Fitting a nanobody to a putative ring-cleaving dioxygenase

The surface this nanobody covers is a short strand and its flanking loops, where aromatic and charged side chains sit side by side, together with a neighboring hydrophobic patch. It belongs to a putative ring-cleaving dioxygenase, possibly just one domain of it. Every structure and binding outcome here is a prediction from modeled complexes, with nothing measured.

The target sequence: MGKVLVPHFGVHLSAPEFAALKQRLNDQNISYVDEPYIRFKGSDFEQETFFIADPAGNILEIKTMKHPEKLFD

The starting binder: DVQLVESGGGLVQPGGSLRLSCAASGRISSKSTYGWFRQAPGKAREFVVAIYSDGSTDDAVSLEGRFTISRDNAKNTVYLQINSLRPEDTAVYYCASTEYPYGYPPWQLRNADYWGQGTLVTVSS

Computed backbone of the complex, before any changes:
Amino acid sequence: MGKVLVPHFGVHLSAPEFAALKQRLNDQNISYVDEPYIRFKGSDFEQETFFIADPAGNILEIKTMKHPEKLFD
Amino acid sequence: DVQLVESGGGLVQPGGSLRLSCAASGRISSKSTYGWFRQAPGKAREFVVAIYSDGSTDDAVSLEGRFTISRDNAKNTVYLQINSLRPEDTAVYYCASTEYPYGYPPWQLRNADYWGQGTLVTVSS
Repeated sequence: MGKVLVPHFGVHLSAPEFAALKQRLNDQNISYVDEPYIRFKGSDFEQETFFIADPAGNILEIKTMKHPEKLFD
Repeated sequence: DVQLVESGGGLVQPGGSLRLSCAASGRISSKSTYGWFRQAPGKAREFVVAIYSDGSTDDAVSLEGRFTISRDNAKNTVYLQINSLRPEDTAVYYCASTEYPYGYPPWQLRNADYWGQGTLVTVSS
């Protein structure tokens, strides 16, 4: 791994889409790079986030914001 | 250098509560991020919770909100409150810190600058 800060792709999903993706990953026995956690709890940017790797090893950040309307203010 | 010393571990019954402390000393930054990790016998070390300098936190979802981090900057101490203890919470708990939590906590806390020696929590009846 030469890069802890390797570029990654971030995808914001609605809460239902996020839950559905978690279910599909679990059904396919795909391991997380980082298991789900709540990030920035107690702030306007509170979100649930997890990380997975694609087959080529690229890191994908998947998140759902508690207050998505605040992303564009 | 920063030294981190955990305390408060011990034997507790299921359903009980415990508060761990992490005292920081040395060259301490007010911008430091602190976190708790744990390692159960035979398992990889796992992220529990972290607290940023602004007081916001990162919390592992699998722990169902039973673990609460707080900090007292005047005492340079970070706390971990563990409620509704279960036998699977048995582990050595480690405090960690970094002054530059760029990018992706807990990714950054996996590469934390400083770690304590750990304190053992055992949950059994």

Numbering runs sequentially along each chain, without an antibody numbering scheme. At the start, the binder's CDR2 loop and framework residue V61 lie along the target from P36 to K41, making backbone hydrogen bonds. CDR3 reaches the target's H8, V33, D34, Y37, F51 and I59. Each candidate makes replacements in the template, meaning the best design so far, and is compared with it.

1. Would T to Y at position 57, G to P at 103, Y to V at 104 and P to Y at 106 likely compromise the binder's hold? Unlikely; the predicted hold tightens. In CDR2, Y57 keeps the backbone hydrogen bonds to the target's F40 and K41 and adds packing against K41. In CDR3, P103 meets the target's F40, while Y106 rests against D34 and Y37 and hydrogen bonds to the E35 backbone. V104 gives up the old tyrosine's contacts with the target's H8 and F51. Elsewhere, the binder's Y52 gains a hydrogen bond and D58 a salt bridge to the target's R39, though V61 loses some contact. No single replacement can take the credit, and all four enter the template.

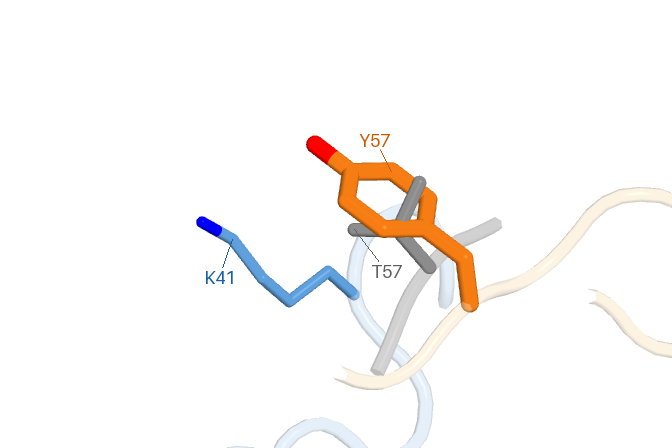
T to Y at position 57 beside the target's K41, with the old side chain gray, the new one orange and the target blue. Each close-up shows one of several predicted models, with close polar atoms joined by dashes; the text goes by what most predictions agree on, which may be fewer bonds.

2. How would Y to W at position 57 and D to N at 58 change engagement with the target? Predicted engagement weakens sharply. The template's Y57 leans on the target's K41, while D58 pairs with R39 and hydrogen bonds to the F40 backbone. The candidate has no reliable modeled placement, so its contacts cannot show which replacement is responsible.

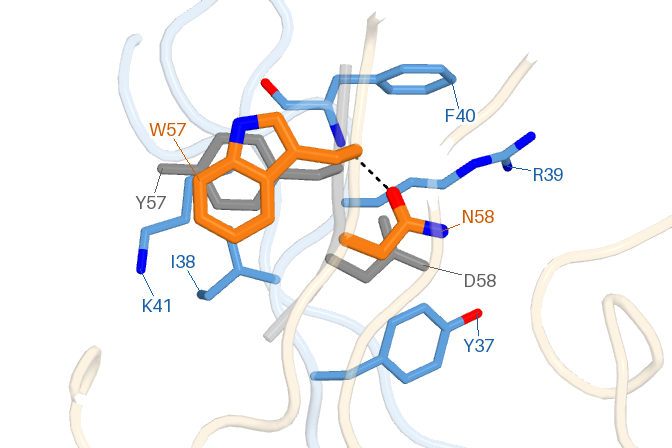
Y to W at position 57 and D to N at 58, with the target's Y37 through K41.

3. Do D to M at position 58 and P to D at 103 strengthen, weaken or preserve binding? They weaken it greatly, by the computed estimate. Methionine cannot form a salt bridge with the target's R39, and aspartate puts a charge where proline touched F40. Either could be costly, but the complex is too uncertain to tell.

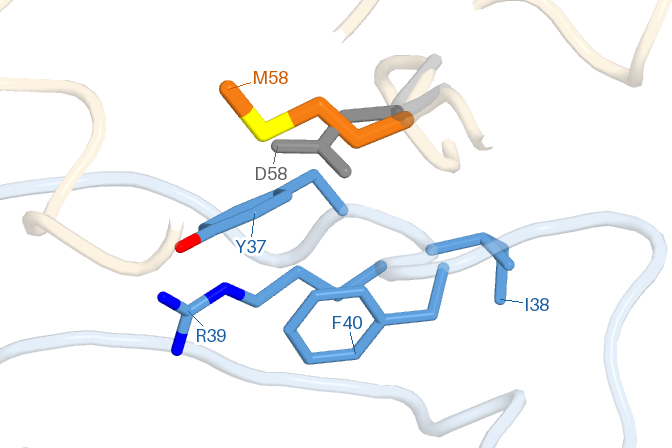
D to M at position 58, with the target's Y37 through F40.

4. Would D to N at position 58, alone, likely compromise the hold? Yes, severely, according to the prediction. Again no dependable binding arrangement emerges. Asparagine is nearly the size and shape of aspartate but is neutral, which suggests that the negative charge facing the target's R39 matters. This replacement could by itself account for candidate 2.

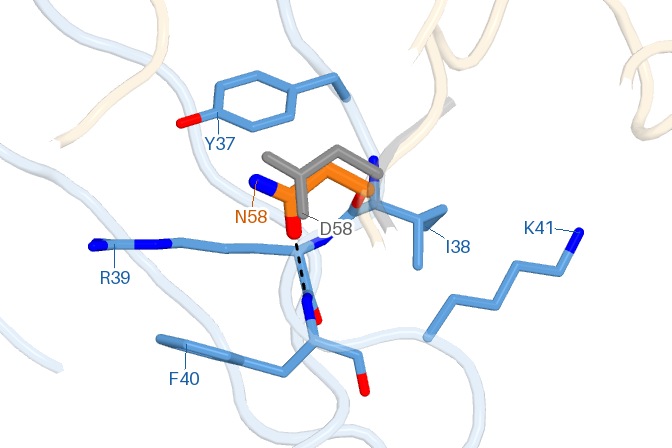
D to N at position 58, with the target's Y37 through K41.

5. How would Y to F at position 106 change engagement? It weakens the modeled engagement. Phenylalanine retains the ring contacts and backbone hydrogen bonds with the target's D34 and Y37, but it has no hydroxyl to bond with the E35 backbone. That polar link probably explains tyrosine's advantage, and Y106 stays.

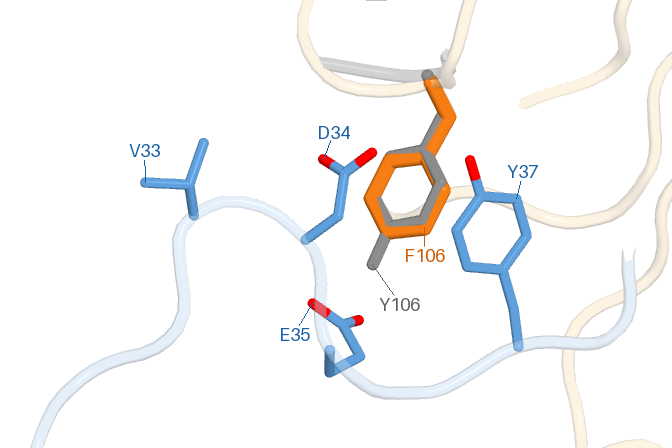
Y to F at position 106, with the target's V33, D34, E35 and Y37.

6. What is the best estimate for D to L at position 59: stronger, weaker or preserved binding? Stronger, by this estimate. The CDR2 aspartate had a salt bridge with the target's K41. Leucine gives that up, keeps the backbone bond to I38 and adds hydrophobic contact with it. Meanwhile the binder's framework E64 takes over the pairing with K41, despite coming near the target's like-charged E46. The gain plausibly comes from covering I38 while K41 still has a partner. L59 joins the template.

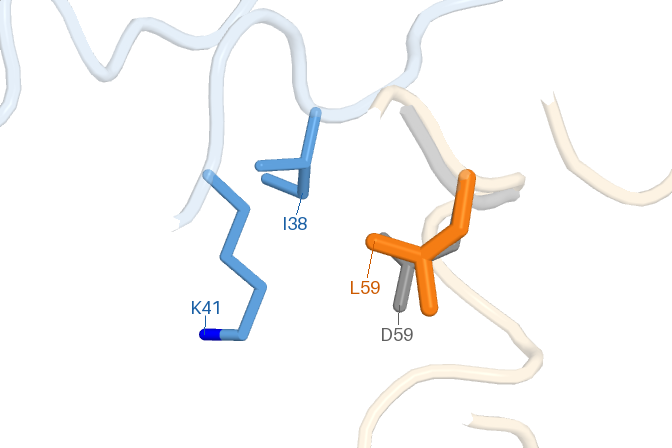
D to L at position 59, with the target's I38 and K41.

7. Would L to I at position 59 and W to F at 107 likely compromise the hold? Unlikely; it is predicted to tighten. Isoleucine meets the target's I38 much as leucine did. In CDR3, the smaller F107 loses contact with the target's V6 but still sits against V33, D34, F51 and the target's own I59. The binder's E64 also settles against K41. These small shifts do not clearly explain the gain or assign it to either replacement. Both carry forward.

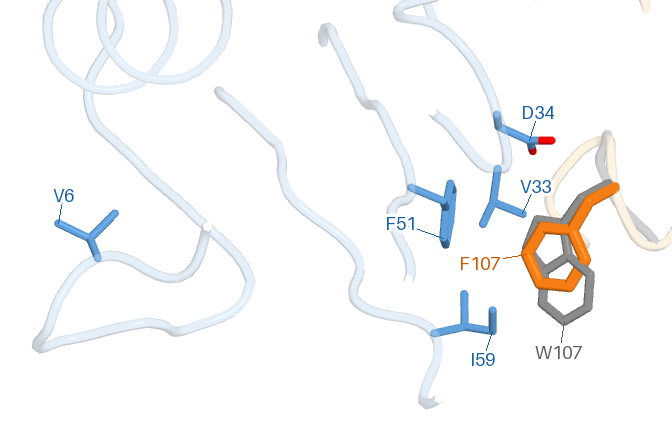
W to F at position 107, with the target's V6, V33, D34, F51 and I59.

8. How would Y to Q at position 57 and Y to W at 106 change engagement? It becomes much weaker in the model. Glutamine keeps the backbone bonds but loses the packing against the target's K41. Tryptophan gains a hydrogen bond to the target's D34 while losing those to Y37 and the E35 backbone. Both losses may contribute, and a restored backbone bond from the binder's V61 to the target's P36 does not make up for them.

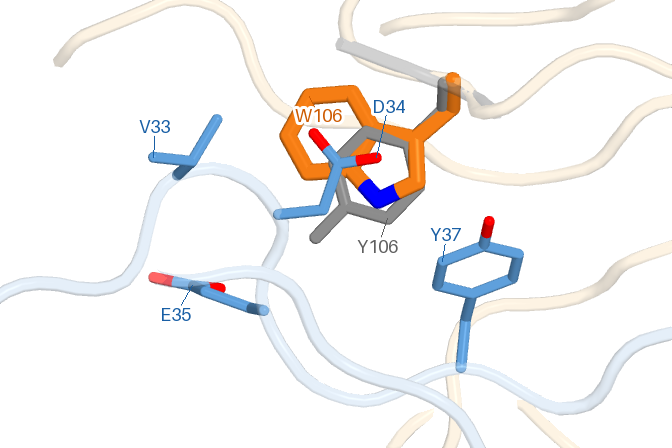
Y to W at position 106, with the template overlaid on the new pose and the target's V33, D34, E35 and Y37.

9. Does P to A at position 103 strengthen, weaken or preserve binding? It weakens binding, by this estimate. Both residues touch the target's F40, so the contacts alone do not explain the drop. Proline may offer the ring more nonpolar surface, or help hold CDR3 in shape.

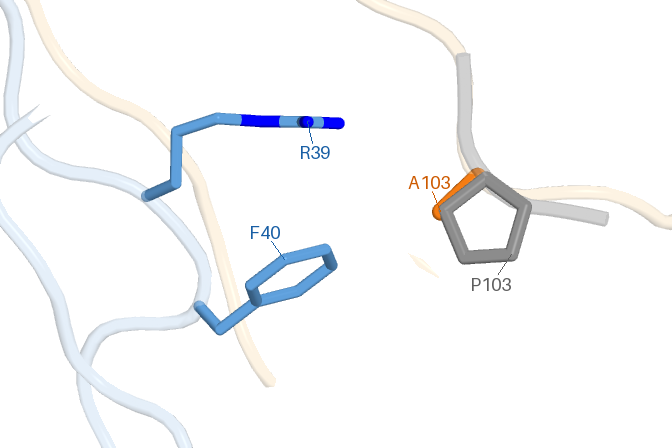
P to A at position 103, with the target's R39 and F40.

10. Would Y to V at position 57 likely compromise the hold? Yes, the predicted hold loosens. The backbone bonds survive, but valine does not reach across the target's K41 as tyrosine does. In CDR3, V104 and Y106 also lose backbone hydrogen bonds to the target's R39 and Y37, respectively. A long side chain here may help seat the whole binder.

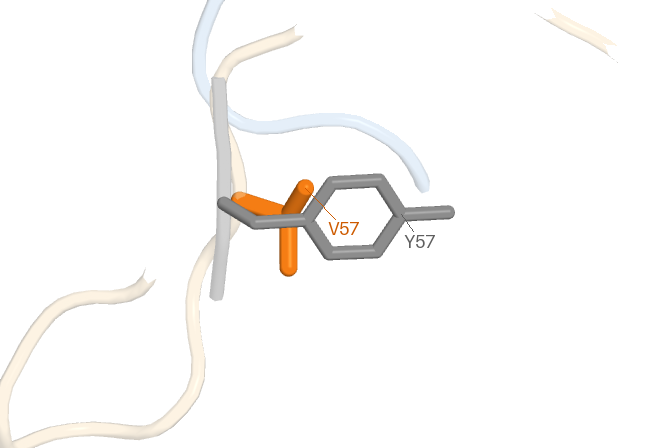
Y to V at position 57, with the template overlaid on the new pose and no target residue near enough to draw.

11. How would Y to F at position 57 change engagement? Predicted engagement is essentially unchanged. Phenylalanine preserves both the backbone bonds and the contact with the target's K41. The useful feature here seems to be a ring lying against the lysine, with the hydroxyl dispensable, unlike at position 106. The template keeps Y57.

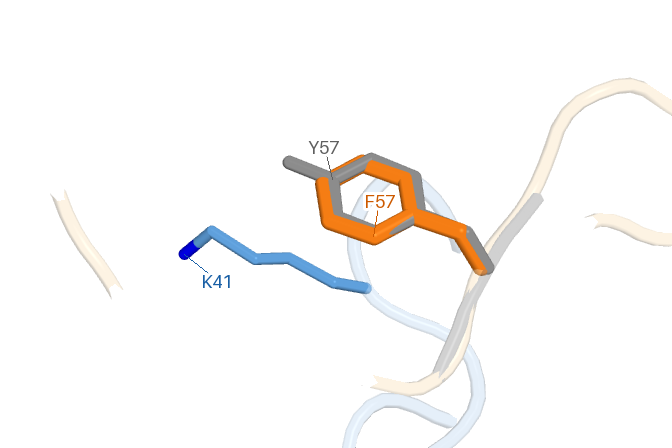
Y to F at position 57, with the template overlaid on the new pose and the target's K41.

12. What is the best estimate for S to I at position 56: stronger, weaker or preserved binding? Roughly preserved, by this estimate. Serine in this CDR2 position touches the target's F40, and isoleucine extends that contact to S43. There is apparently room for more bulk but little reward for it, and S56 remains.

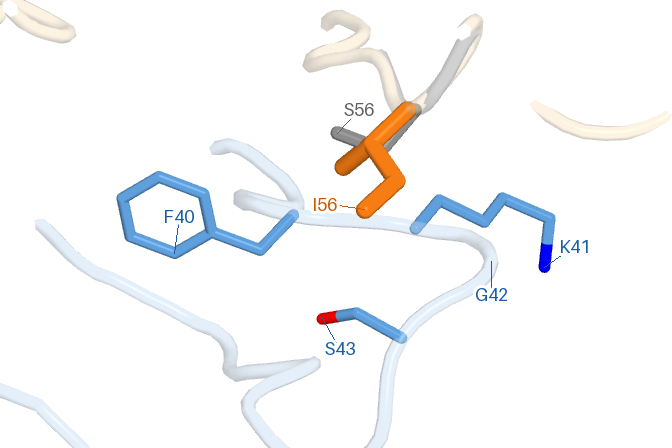
S to I at position 56, with the template overlaid on the new pose and the target's F40 through S43.

13. Would Y to K at position 52 and I to V at 59 likely compromise the hold? Yes, the model predicts a much looser hold. The CDR2 tyrosine hydrogen bonded to the target's R39 and lay against F40, whereas lysine only grazes F40. Valine keeps the contacts with the target's I38. The binder's V104 and Y106 lose their backbone bonds to R39 and Y37, although its R110 gains a bond to the target's V33 backbone. A positive charge near R39 is a plausible cause, but neither replacement is tested alone.

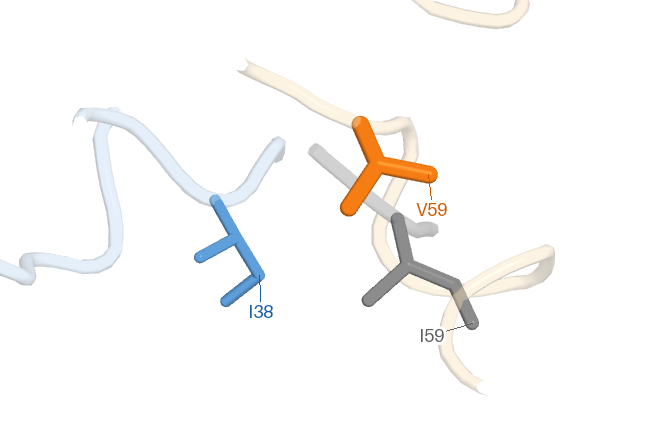
I to V at position 59, with the target's I38.

14. How would Y to G at position 52, S to T at 56, I to L at 59 and P to L at 103 change engagement? They leave modeled engagement about the same. Glycine gives up tyrosine's contacts with the target's R39 and F40, and L59 keeps its backbone bond to I38 without the packing. T56 and L103 both touch F40, and L103 adds a backbone bond to R39. Gains may offset losses. Y52 is evidently dispensable in this combination, so candidate 13 may reflect more than the missing tyrosine. The template stands.

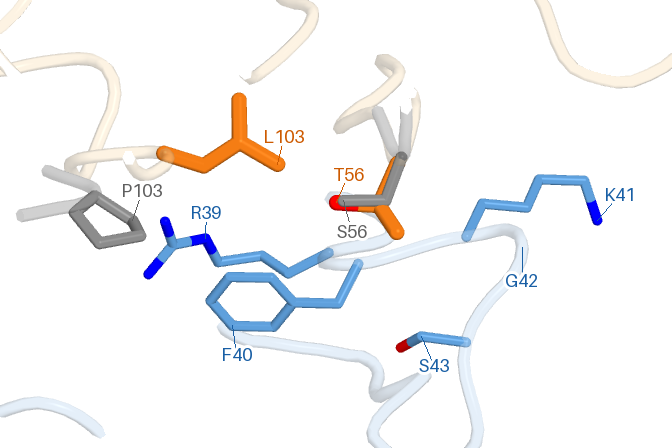
S to T at position 56 and P to L at 103, with the template overlaid on the new pose and the target's R39 through S43.

15. Do Y to N at position 57 and D to S at 58 strengthen, weaken or preserve binding? They weaken it greatly, by this estimate. Asparagine loses the packing against the target's K41. Serine still touches Y37 and hydrogen bonds to the I38 backbone, but the R39 salt bridge and the bond to F40 are gone. The binder's Y52 and V104 lose their bonds to R39 too, suggesting that D58 helps organize the contacts around that arginine.

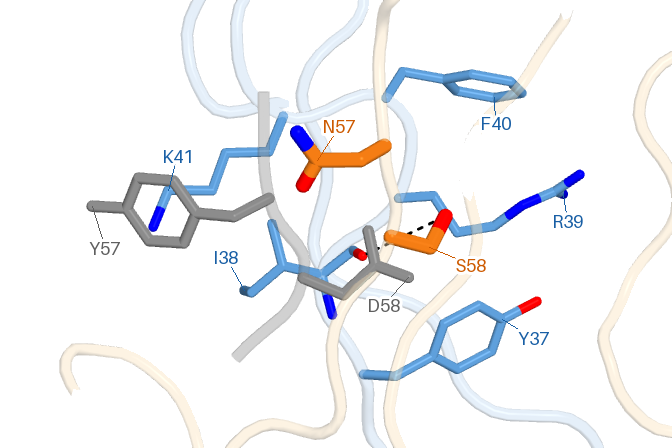
Y to N at position 57 and D to S at 58, with the target's Y37 through K41.

16. Would D to L at position 58 likely compromise the hold? Yes, the predicted loss is large. The model finds no trustworthy placement for this candidate. Leucine can supply neither the charge for the target's R39 nor a side-chain hydrogen bond to the F40 backbone. The same replacement that helps at position 59 thus hurts one residue away, probably because this side chain faces an arginine.

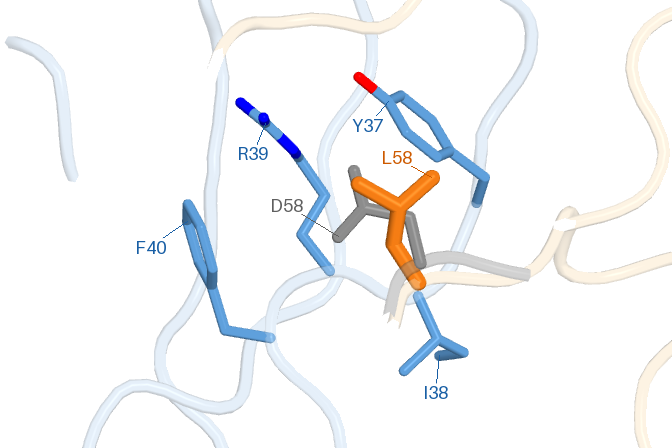
D to L at position 58, with the candidate overlaid on the template's pose and the target's Y37 through F40.

The best design overall is candidate 7, which differs from the start by Y57, I59, P103, V104, Y106 and F107. Its predicted binding is far better than the starting binder's, and its modeled interface is moderately confident.

The final binder: DVQLVESGGGLVQPGGSLRLSCAASGRISSKSTYGWFRQAPGKAREFVVAIYSDGSYDIAVSLEGRFTISRDNAKNTVYLQINSLRPEDTAVYYCASTEYPYPVPYFQLRNADYWGQGTLVTVSS

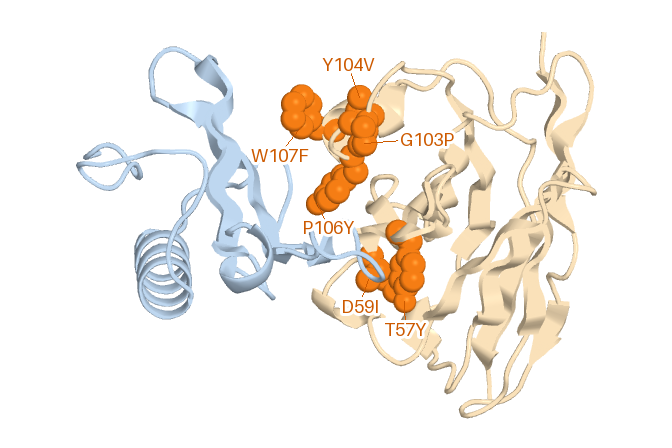
The final complex, with the target pale blue, the binder pale orange and the side chains that differ from the start as orange spheres.

The predictions favor a binder whose CDR2 backbone pairs with the target's I38, F40 and K41, with aspartate at position 58 facing R39. On either side of that aspartate, they favor a tyrosine or phenylalanine ring at 57 against the target's K41 and a hydrophobic residue such as isoleucine or leucine at 59 against I38. The binder's E64 then supplies the charge partner for K41.

In CDR3, they favor proline over alanine at 103 beside the target's F40, and tyrosine at 106, whose hydroxyl reaches the E35 backbone. Phenylalanine at 107 suits the patch formed by the target's V33, F51 and I59, while the binder's R110, never varied, pairs with D34. Position 56 tolerates more bulk.

The main thing to avoid is losing the negative charge at 58, since every candidate that does so is predicted to fare far worse. The models also argue against shrinking position 57 or removing the hydroxyl at 106 and, less certainly, against putting a positive charge at 52 near the target's R39.